# Minibinder variants against an Akkermansia Panacea domain protein

A single tryptophan sits among the residues of a largely helical site on the Antitoxin SocA-like Panacea domain-containing protein from Akkermansia. This site was the target for a series of variants of a 90-residue minibinder.

Target sequence: MPGTCRIPHSHLPIPTARALELQADLVLRNTCGHFIMEATHFSMANSTTTQKLCNWFIQQANAKGLVLTPVKLNHLVILADWWHLHRTGGFLINERVEAWPSGPVLPSIYHEYKDQPPYSSIEHPSRRQPPLEEETDIIPFLEHIWNVYGKYTAQQLGRINTAPSSPWKQSQGRHEQAHRQQITEEHVQAYFKSLAG

Starting binder: ENNEELVSKLSDQEKIELFQLVAANEAFKGNRPLQFEIGYIIELLQKLQREKRESGGSDSKKIRRLEALIRRVIREVLEAMQEHLEALAQ

Computed backbone of the complex, before any changes:
């Protein structure tokens, strides 16, 4: 396996050889232990509201003919907010996720959709909310969230967001405090550290 | 010459191939946040390729904005790769 002679195919672009060579250089340079410290202090320029994200996800599900229940929507928006914190150092939305007995919840999503049938797909975006702005870098990020998580059912997303290492589980502790405590930045950061291995 | 500069010299397709190789490298397979970011870069590059095809080669505000986003995400991933490898060396 290692040490095999690699002869580039004449019809393949030279870029494959360059890409492999660059990968080796990146690995070598990163193992030297030298680095430029990057202090990313609040480079967050893009934030939005829970309802704008909800409307965006509803539009995605409708465009693809896919089921989007309120529970699934809740988990997708939460995942977008948590991954945004990991990537940028700041939450995507100003609403805090709460630790409810059944899992993490954004209360505004619960209240907005509590009166619709619980297993029915949400068919229409809220008409009272402005659209998510196209010029923000948020849209390609949300597209990635959808590509990673949009294929899962609400039940599967719930299992992801209530796993033993999840921010929801870490927020619960063994103390007998009341439910619905906020899931903090520290809980979310610890989660992503655990996922890094 | 830094890693970001080296990557910037690659074509869009060469960048996709590079990050596919990085994702497959055993050093990084267990780092799920890094895998998420690499997937994001590949998707952004594929989106850029589509936008360039649809524009007929015109330089548009949408293309320029996407290129700037890609540069930022690549820089962040290269830093995360460095941090990951340093952690493995500990």
């Amino acid at each position: 396996m290692p040490g095999t002679c690699r002869i580039p195919h004449s019809h393949l672009p030279i870029p494959t050889a360059r890409a492999l060579e660059l990968q080796a250089d990146l690995v070598l340079r990163n193992t030297c232990g030298h680095f430029i410290m990057e202090a990313t202090h609040f480079s967050m320029a893009n934030s939005t509201t829970t309802q704008k994200l909800c409307n965006w996800f509803i539009q995605q599900a409708n465009a693809k003919g896919l089921v989007l229940t309120p529970v699934k929507l809740n988990h997708l928006v939460i995942l977008a907010d948590w991954w945004h914190l990991h990537r940028t150092g700041g939450f995507l939305i100003n609403e805090r996720v709460e630790a409810w007995p059944s899992g993490p919840v954004l209360p505004s999503i619960y209240h907005e959709y509590k009166d619709q049938p619980p297993y029915s797909s949400i068919e229409h975006p809220s008409r009272r909310q402005p659209p998510l702005e196209e010029e923000t870098d948020i849209i390609p990020f949300l597209e990635h969230i959808w590509n990673v998580y949009g294929k899962y059912t609400a039940q599967q997303l719930g299992r992801i967001n209530t796993a033993p290492s999840s921010p929801w589980k870490q927020s619960q502790g063994r103390h007998e405090q009341a439910h619905r405590q906020q899931i903090t930045e520290e809980h979310v950061q610890a989660y992503f550290k655990s996922l890094a291995g | 010459e830094n890693n970001e500069e080296l990557v910037s010299k690659l074509s869009d397709q060469e960048k996709i191939e590079l990050f596919q190789l990085v994702a497959a490298n055993e050093a990084f397979k267990g780092n799920r946040p890094l895998q998420f970011e690499i997937g994001y870069i590949i998707e952004l590059l594929q989106k850029l390729q589509r936008e360039k095809r649809e524009s007929g080669g015109s330089d548009s505000k949408k293309i320029r904005r996407l290129e700037a986003l890609i540069r930022r995400v690549i820089r962040e991933v290269l830093e995360a790769m460095q941090e990951h490898l340093e952690a493995l060396a500990q």

All structures were computer models, and all effects on binding were predicted from them rather than measured. Each step applied one or more swaps to the baseline, the best binder up to that point.

## Step 1: Arg72His

Arg72, in the binder's fourth helix, formed a salt bridge with target Asp137. With histidine there, the design scored level with the baseline, and arginine stayed. His72 only grazed target Arg87, but the pose shifted and binder Arg65 paired with Asp137, which may have offset the loss.

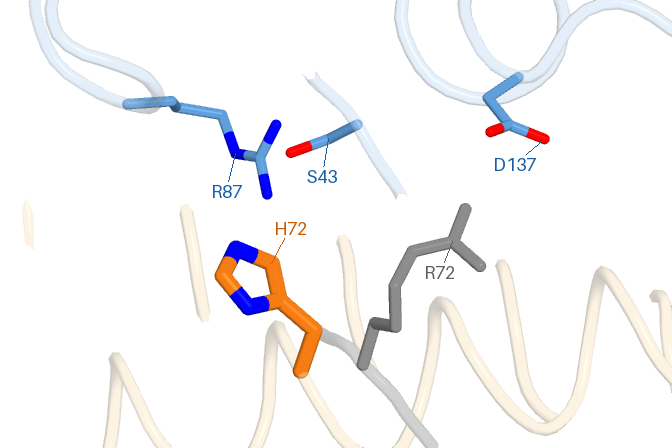
Arg72His, with the old side chain gray, the new one orange, and target Ser43, Arg87 and Asp137 blue. The close-ups each come from a single predicted structure, whose polar contacts are dashed; the discussion ignores those that don't recur across predictions.

## Step 2: Lys61Ile

Lys61, earlier in the same helix, had no lasting contact with the target. The modelled interface was about as good with isoleucine, so the swap was set aside. Ile61 also found no partner, which probably explains the indifference, although the binder moved and its Arg65 again bridged to target Asp137.

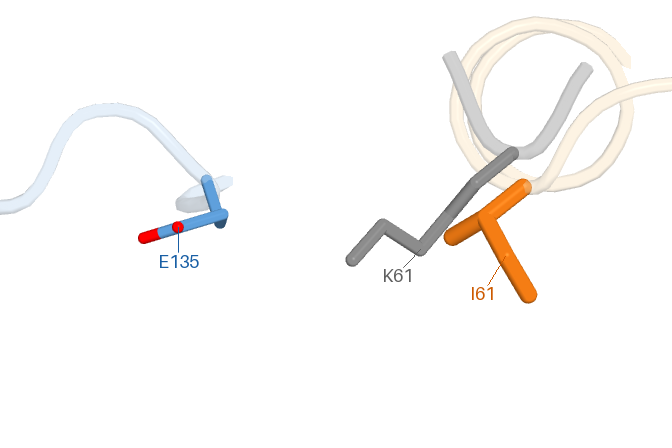
Lys61Ile, shown with target Glu135.

## Step 3: Asn31Glu

Binder Asn31, in the loop before helix 3, rested against target Ala196. The glutamate variant scored below the baseline and was dropped. In the altered pose, Glu31 scarcely reached target Leu195 and Ala196, and binder Arg32 lost its packing and backbone hydrogen bond to Leu195. A longer, charged side chain may have disturbed this close approach of the backbones.

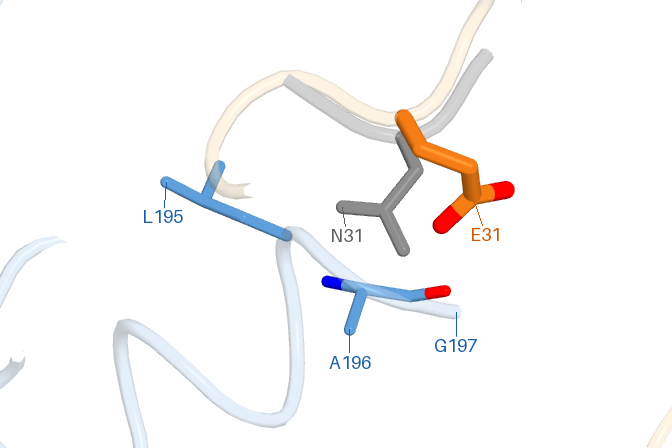
Asn31Glu with target Leu195, Ala196 and Gly197, the old binder overlaid on the new pose.

## Step 4: Phe36Tyr

Phe36, on binder helix 3, nestled among target Trp83, Phe141, His144, Ile145 and Val148, its backbone hydrogen-bonded to His144. The modelled interface deteriorated sharply with tyrosine, and phenylalanine was retained. The variant could not be placed reliably on the target. The mostly nonpolar pocket probably offered the added hydroxyl neither room nor a hydrogen-bond partner.

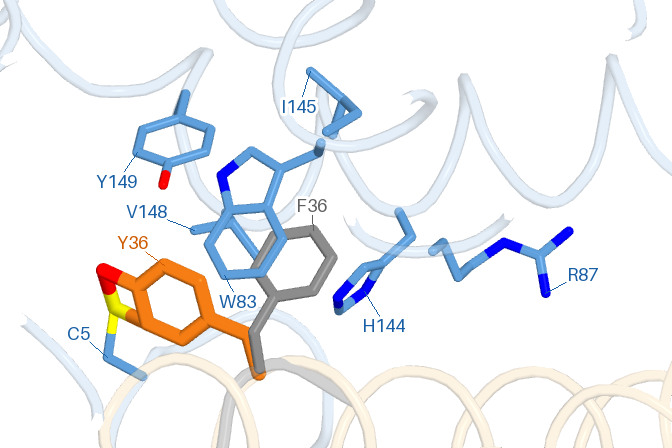
Phe36Tyr, with target residues including Trp83, His144, Ile145 and Val148.

## Step 5: Tyr40Gln

One turn along, binder Tyr40 lay against target Arg87, Pro140, Phe141 and His144, and its backbone also hydrogen-bonded to His144. Glutamine scored far below the baseline and was rejected. No trustworthy pose emerged, plausibly because a flexible amide could not replace the ring's broad packing surface.

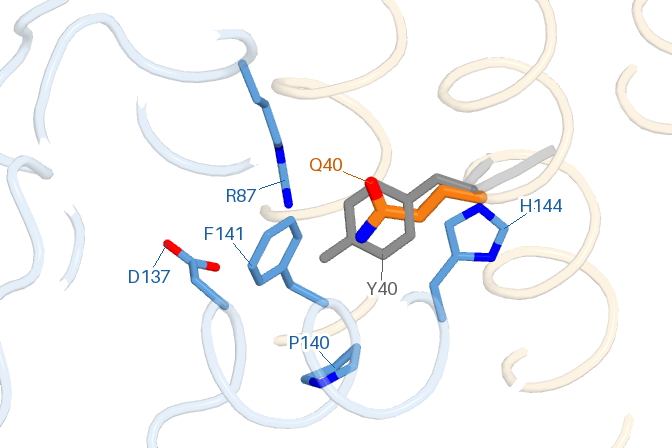
Tyr40Gln, with target Arg87, Asp137, Pro140, Phe141 and His144.

## Step 6: Glu43Phe

Glu43, also on binder helix 3, touched and hydrogen-bonded to target His144 and Asn147. Phenylalanine improved the modelled interface and entered the baseline. Its ring settled on target Pro140 and Glu143, while binder Leu44 left Pro140 as the pose changed. Covering this helix face with a flat ring was apparently worth more than the hydrogen bonds, for which water would compete.

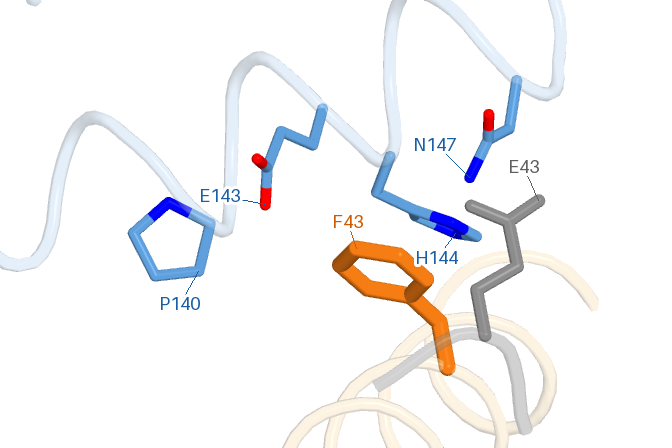
Glu43Phe, with target Pro140, Glu143, His144 and Asn147.

## Step 7: Phe28Tyr and Glu86Asn

Neither Phe28, in a binder loop, nor Glu86, in helix 4, touched the target consistently. Together the swaps scored above the baseline, and both were carried forward. Tyr28 leaned on target Val27, and Asn86 brushed target Asn30. Either the new packing or the removal of a negative charge could have helped, but neither swap was tested alone.

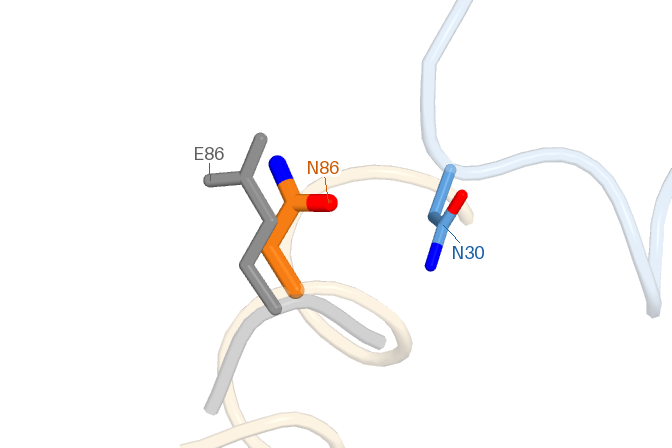
Glu86Asn, shown with target Asn30.

## Step 8: Tyr40Trp

Binder Tyr40 still held its earlier contacts and now also hydrogen-bonded to the backbone of target Phe141. With tryptophan, the modelled interface deteriorated, so tyrosine remained. Trp40 had the same packing partners but bonded to the backbone of target Pro140 instead. The binder shifted, and its Leu21 came off target Ala19 and Leu20. Taken with step 5, this suggests that tyrosine's particular size and hydroxyl placement mattered.

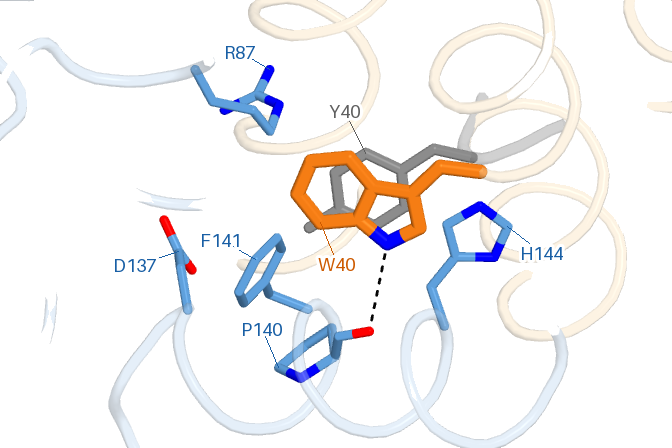
Tyr40Trp, with target Arg87, Asp137, Pro140, Phe141 and His144.

## Step 9: Glu4Asn

Glu4, early in binder helix 1, had no regular target partner. Asparagine made no appreciable difference and was not adopted. It too stayed clear of the target, the likely reason for the tie, although binder Leu10, Leu18 and Leu21 lost contact with target Leu22, Leu26 and Ala19, respectively.

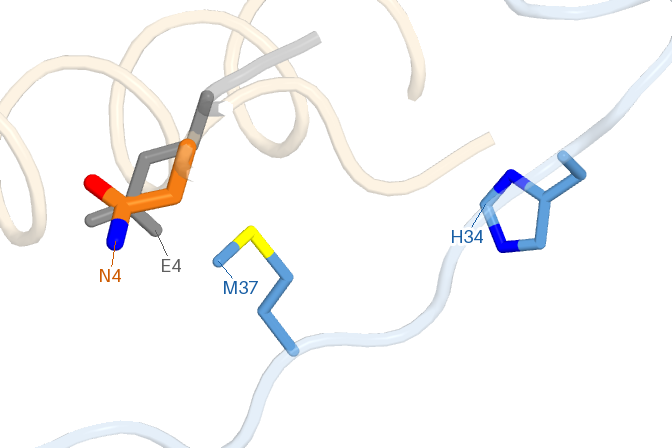
Glu4Asn, shown with target His34 and Met37.

## Step 10: Arg32Leu and Phe43Ser

On binder helix 3, Arg32 lay against target Leu195, their backbones hydrogen-bonded, while Phe43 covered target Pro140 and Glu143. The double swap scored below the baseline and was discarded. Leu32 preserved both interactions with Leu195, whereas Ser43 only skimmed target His144 and Asn147. In the shifted pose, binder Leu44 regained target Pro140, but binder Leu18 and Leu21 lost packing. Removing the ring seems the likelier cause, though the swaps were not separated.

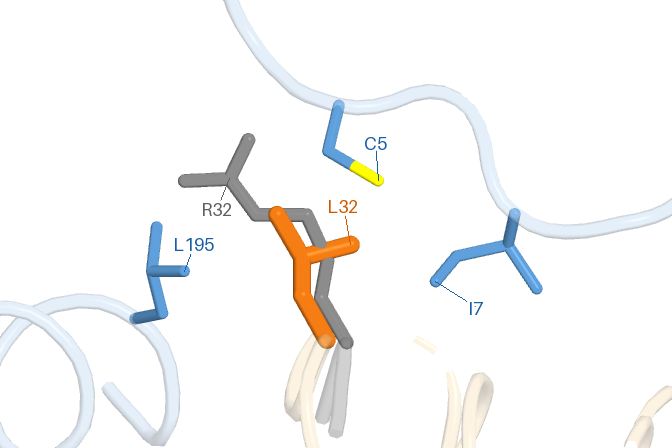
Arg32Leu, with target Cys5, Ile7 and Leu195.

## Step 11: Leu6Lys

Leu6, in binder helix 1, touched target Leu22. Lysine scored above the baseline and was kept. Lys6 maintained that contact and added a salt bridge to target Asp25, so its hydrocarbon stem and charged tip probably suited this boundary between nonpolar and acidic surface. Elsewhere, binder Glu14 met target Arg18, and binder Tyr28 hydrogen-bonded to the backbone of target Leu26.

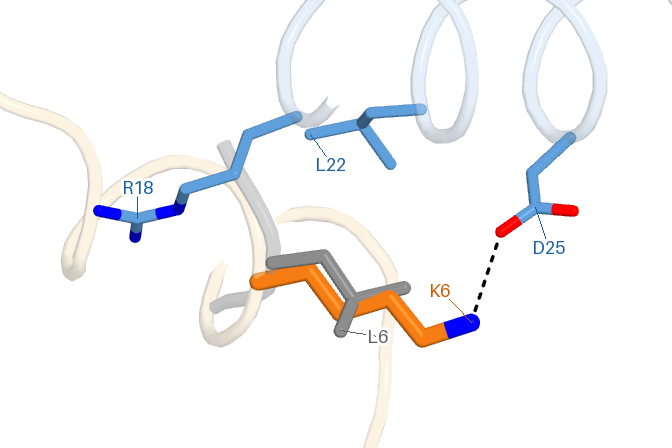
Leu6Lys, with target Arg18, Leu22 and Asp25.

## Step 12: Lys9Arg

Binder Lys9, also in helix 1, hydrogen-bonded through its backbone to target Arg18. Arginine scored on a par with the baseline, which stood. The bond survived, as expected of one that does not use the binder's side chain. Binder Arg65 lost its hydrogen bond to the backbone of target Glu135 at no evident cost.

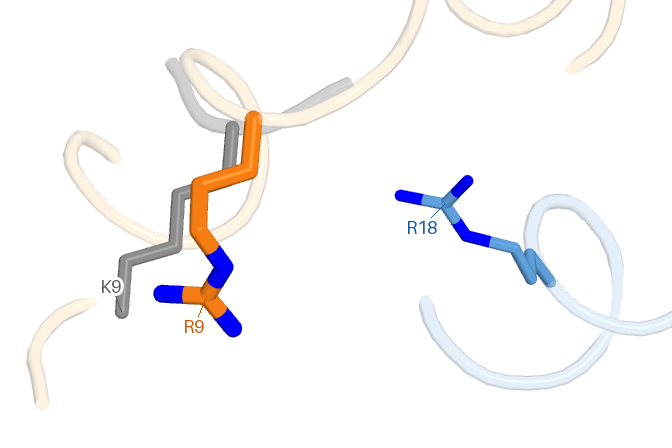
Lys9Arg, shown with target Arg18.

## Step 13: Lys47Arg

Lys47, on binder helix 3, made a salt bridge with target Glu143. The modelled interface deteriorated with arginine, and the swap was dropped. Arg47 formed the same bridge, so the contacts leave this result unexplained.

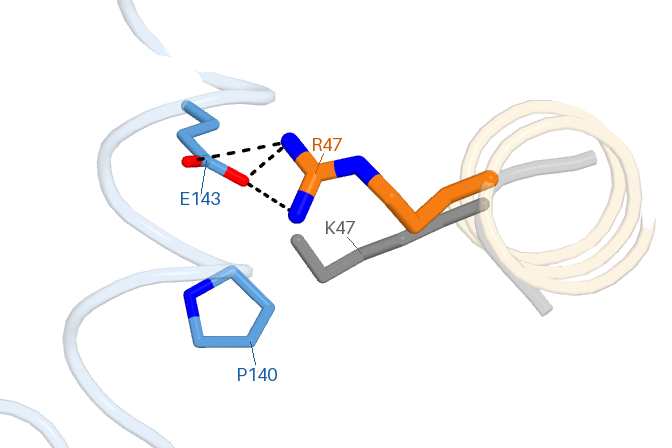
Lys47Arg, with target Pro140 and Glu143.

## Step 14: Gln20Leu and Gln82Leu

Gln20, in binder helix 2, lightly touched target Ile7 and Leu12, and Gln82, in helix 4, sat against target Asn30. This pair scored far below the baseline, and both glutamines stayed. Binder Leu20 had no stable partner, and Leu82 just reached target Leu28. As the pose moved, binder Val73 and Leu78 picked up target Arg87 and Leu28, respectively. However, binder Lys6 and Val7 came away from target Leu22, and the bridge to target Asp25 broke. That loosening of helix 1 may explain the decline, which cannot be assigned to either swap alone.

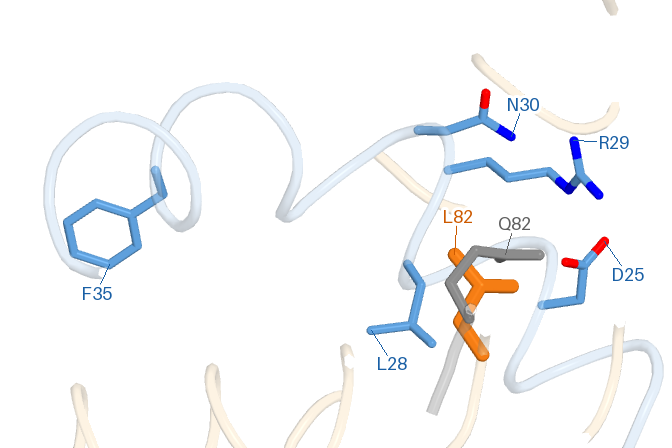
Gln82Leu, with target Asp25, Leu28, Arg29, Asn30 and Phe35.

## Step 15: Arg32Trp

Binder Arg32 still met only target Leu195, through packing and a backbone hydrogen bond. Tryptophan left the modelled interface about equally good and was not taken up. Trp32 kept both interactions and spread onto target Cys5, Trp83 and Val148, while binder Phe36 lost touch with target Phe141. The gains and the loss may have cancelled.

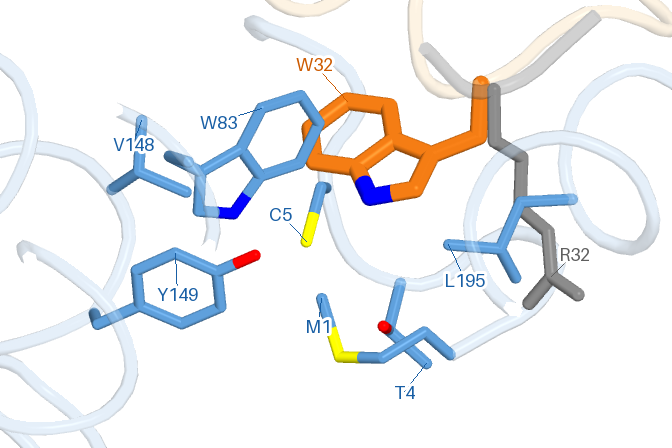
Arg32Trp, with target residues including Cys5, Trp83, Val148 and Leu195.

## Step 16: Phe43Tyr

Binder Phe43 lay across target Pro140 and Glu143. Tyrosine scored about the same, leaving the baseline unchanged. Tyr43 gave up Pro140 but stayed against Glu143 and hydrogen-bonded to it, apparently an even trade. Unlike at position 36, the added hydroxyl was tolerated, perhaps because a polar partner was within reach.

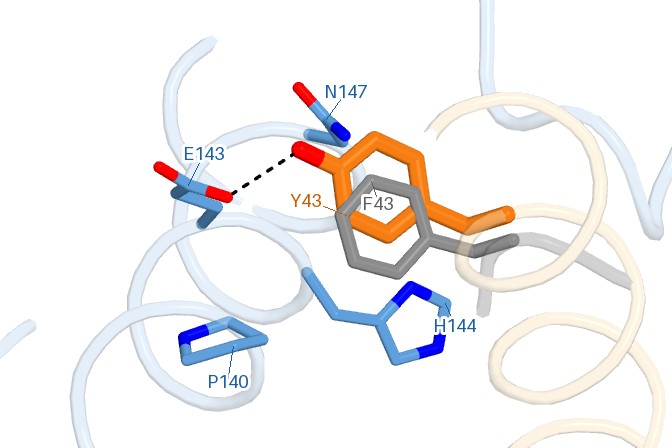
Phe43Tyr, with target Pro140, Glu143, His144 and Asn147.

## The final design

The best design was the one from step 11. It carried Leu6Lys, Phe28Tyr, Glu43Phe and Glu86Asn, scored far above the start, and had a confidently predicted interface.

Final binder: ENNEEKVSKLSDQEKIELFQLVAANEAYKGNRPLQFEIGYIIFLLQKLQREKRESGGSDSKKIRRLEALIRRVIREVLEAMQEHLNALAQ

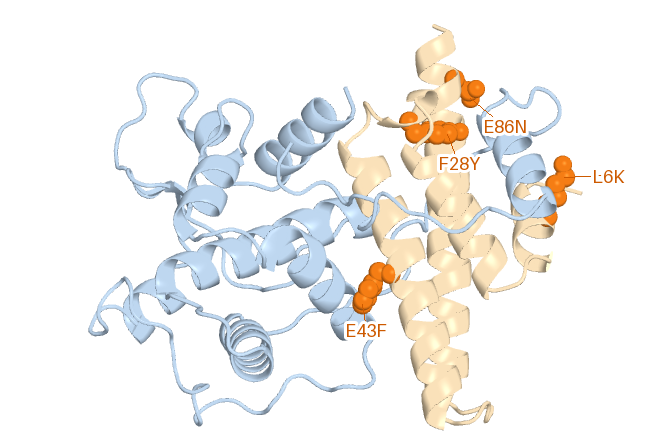
The final complex, with the target pale blue, the binder pale orange, and side chains that differ from the start as orange spheres.

## What the target wants from a binder

The predictions favored a row of aromatic side chains on binder helix 3: phenylalanine at 36 in the pocket beside target Trp83, tyrosine at 40 against target Phe141 and His144, and either ring at 43 over target Glu143. Around that row, they preferred asparagine to glutamate at binder position 31 and lysine to arginine at 47. On the target's second patch, around Leu22 and Asp25, they favored a lysine at binder position 6 that could both pack and pair charges. Binder Tyr28 and Asn86 were supported only as a pair.

The predictions argued most strongly against a hydroxyl on binder Phe36, glutamine in place of Tyr40, and leucines at both 20 and 82. Tryptophan at 40 was also disfavored, as was serine at 43 combined with leucine at 32. The single swaps at binder positions 4, 9, 32, 61 and 72 changed predicted binding little, even where they added contacts.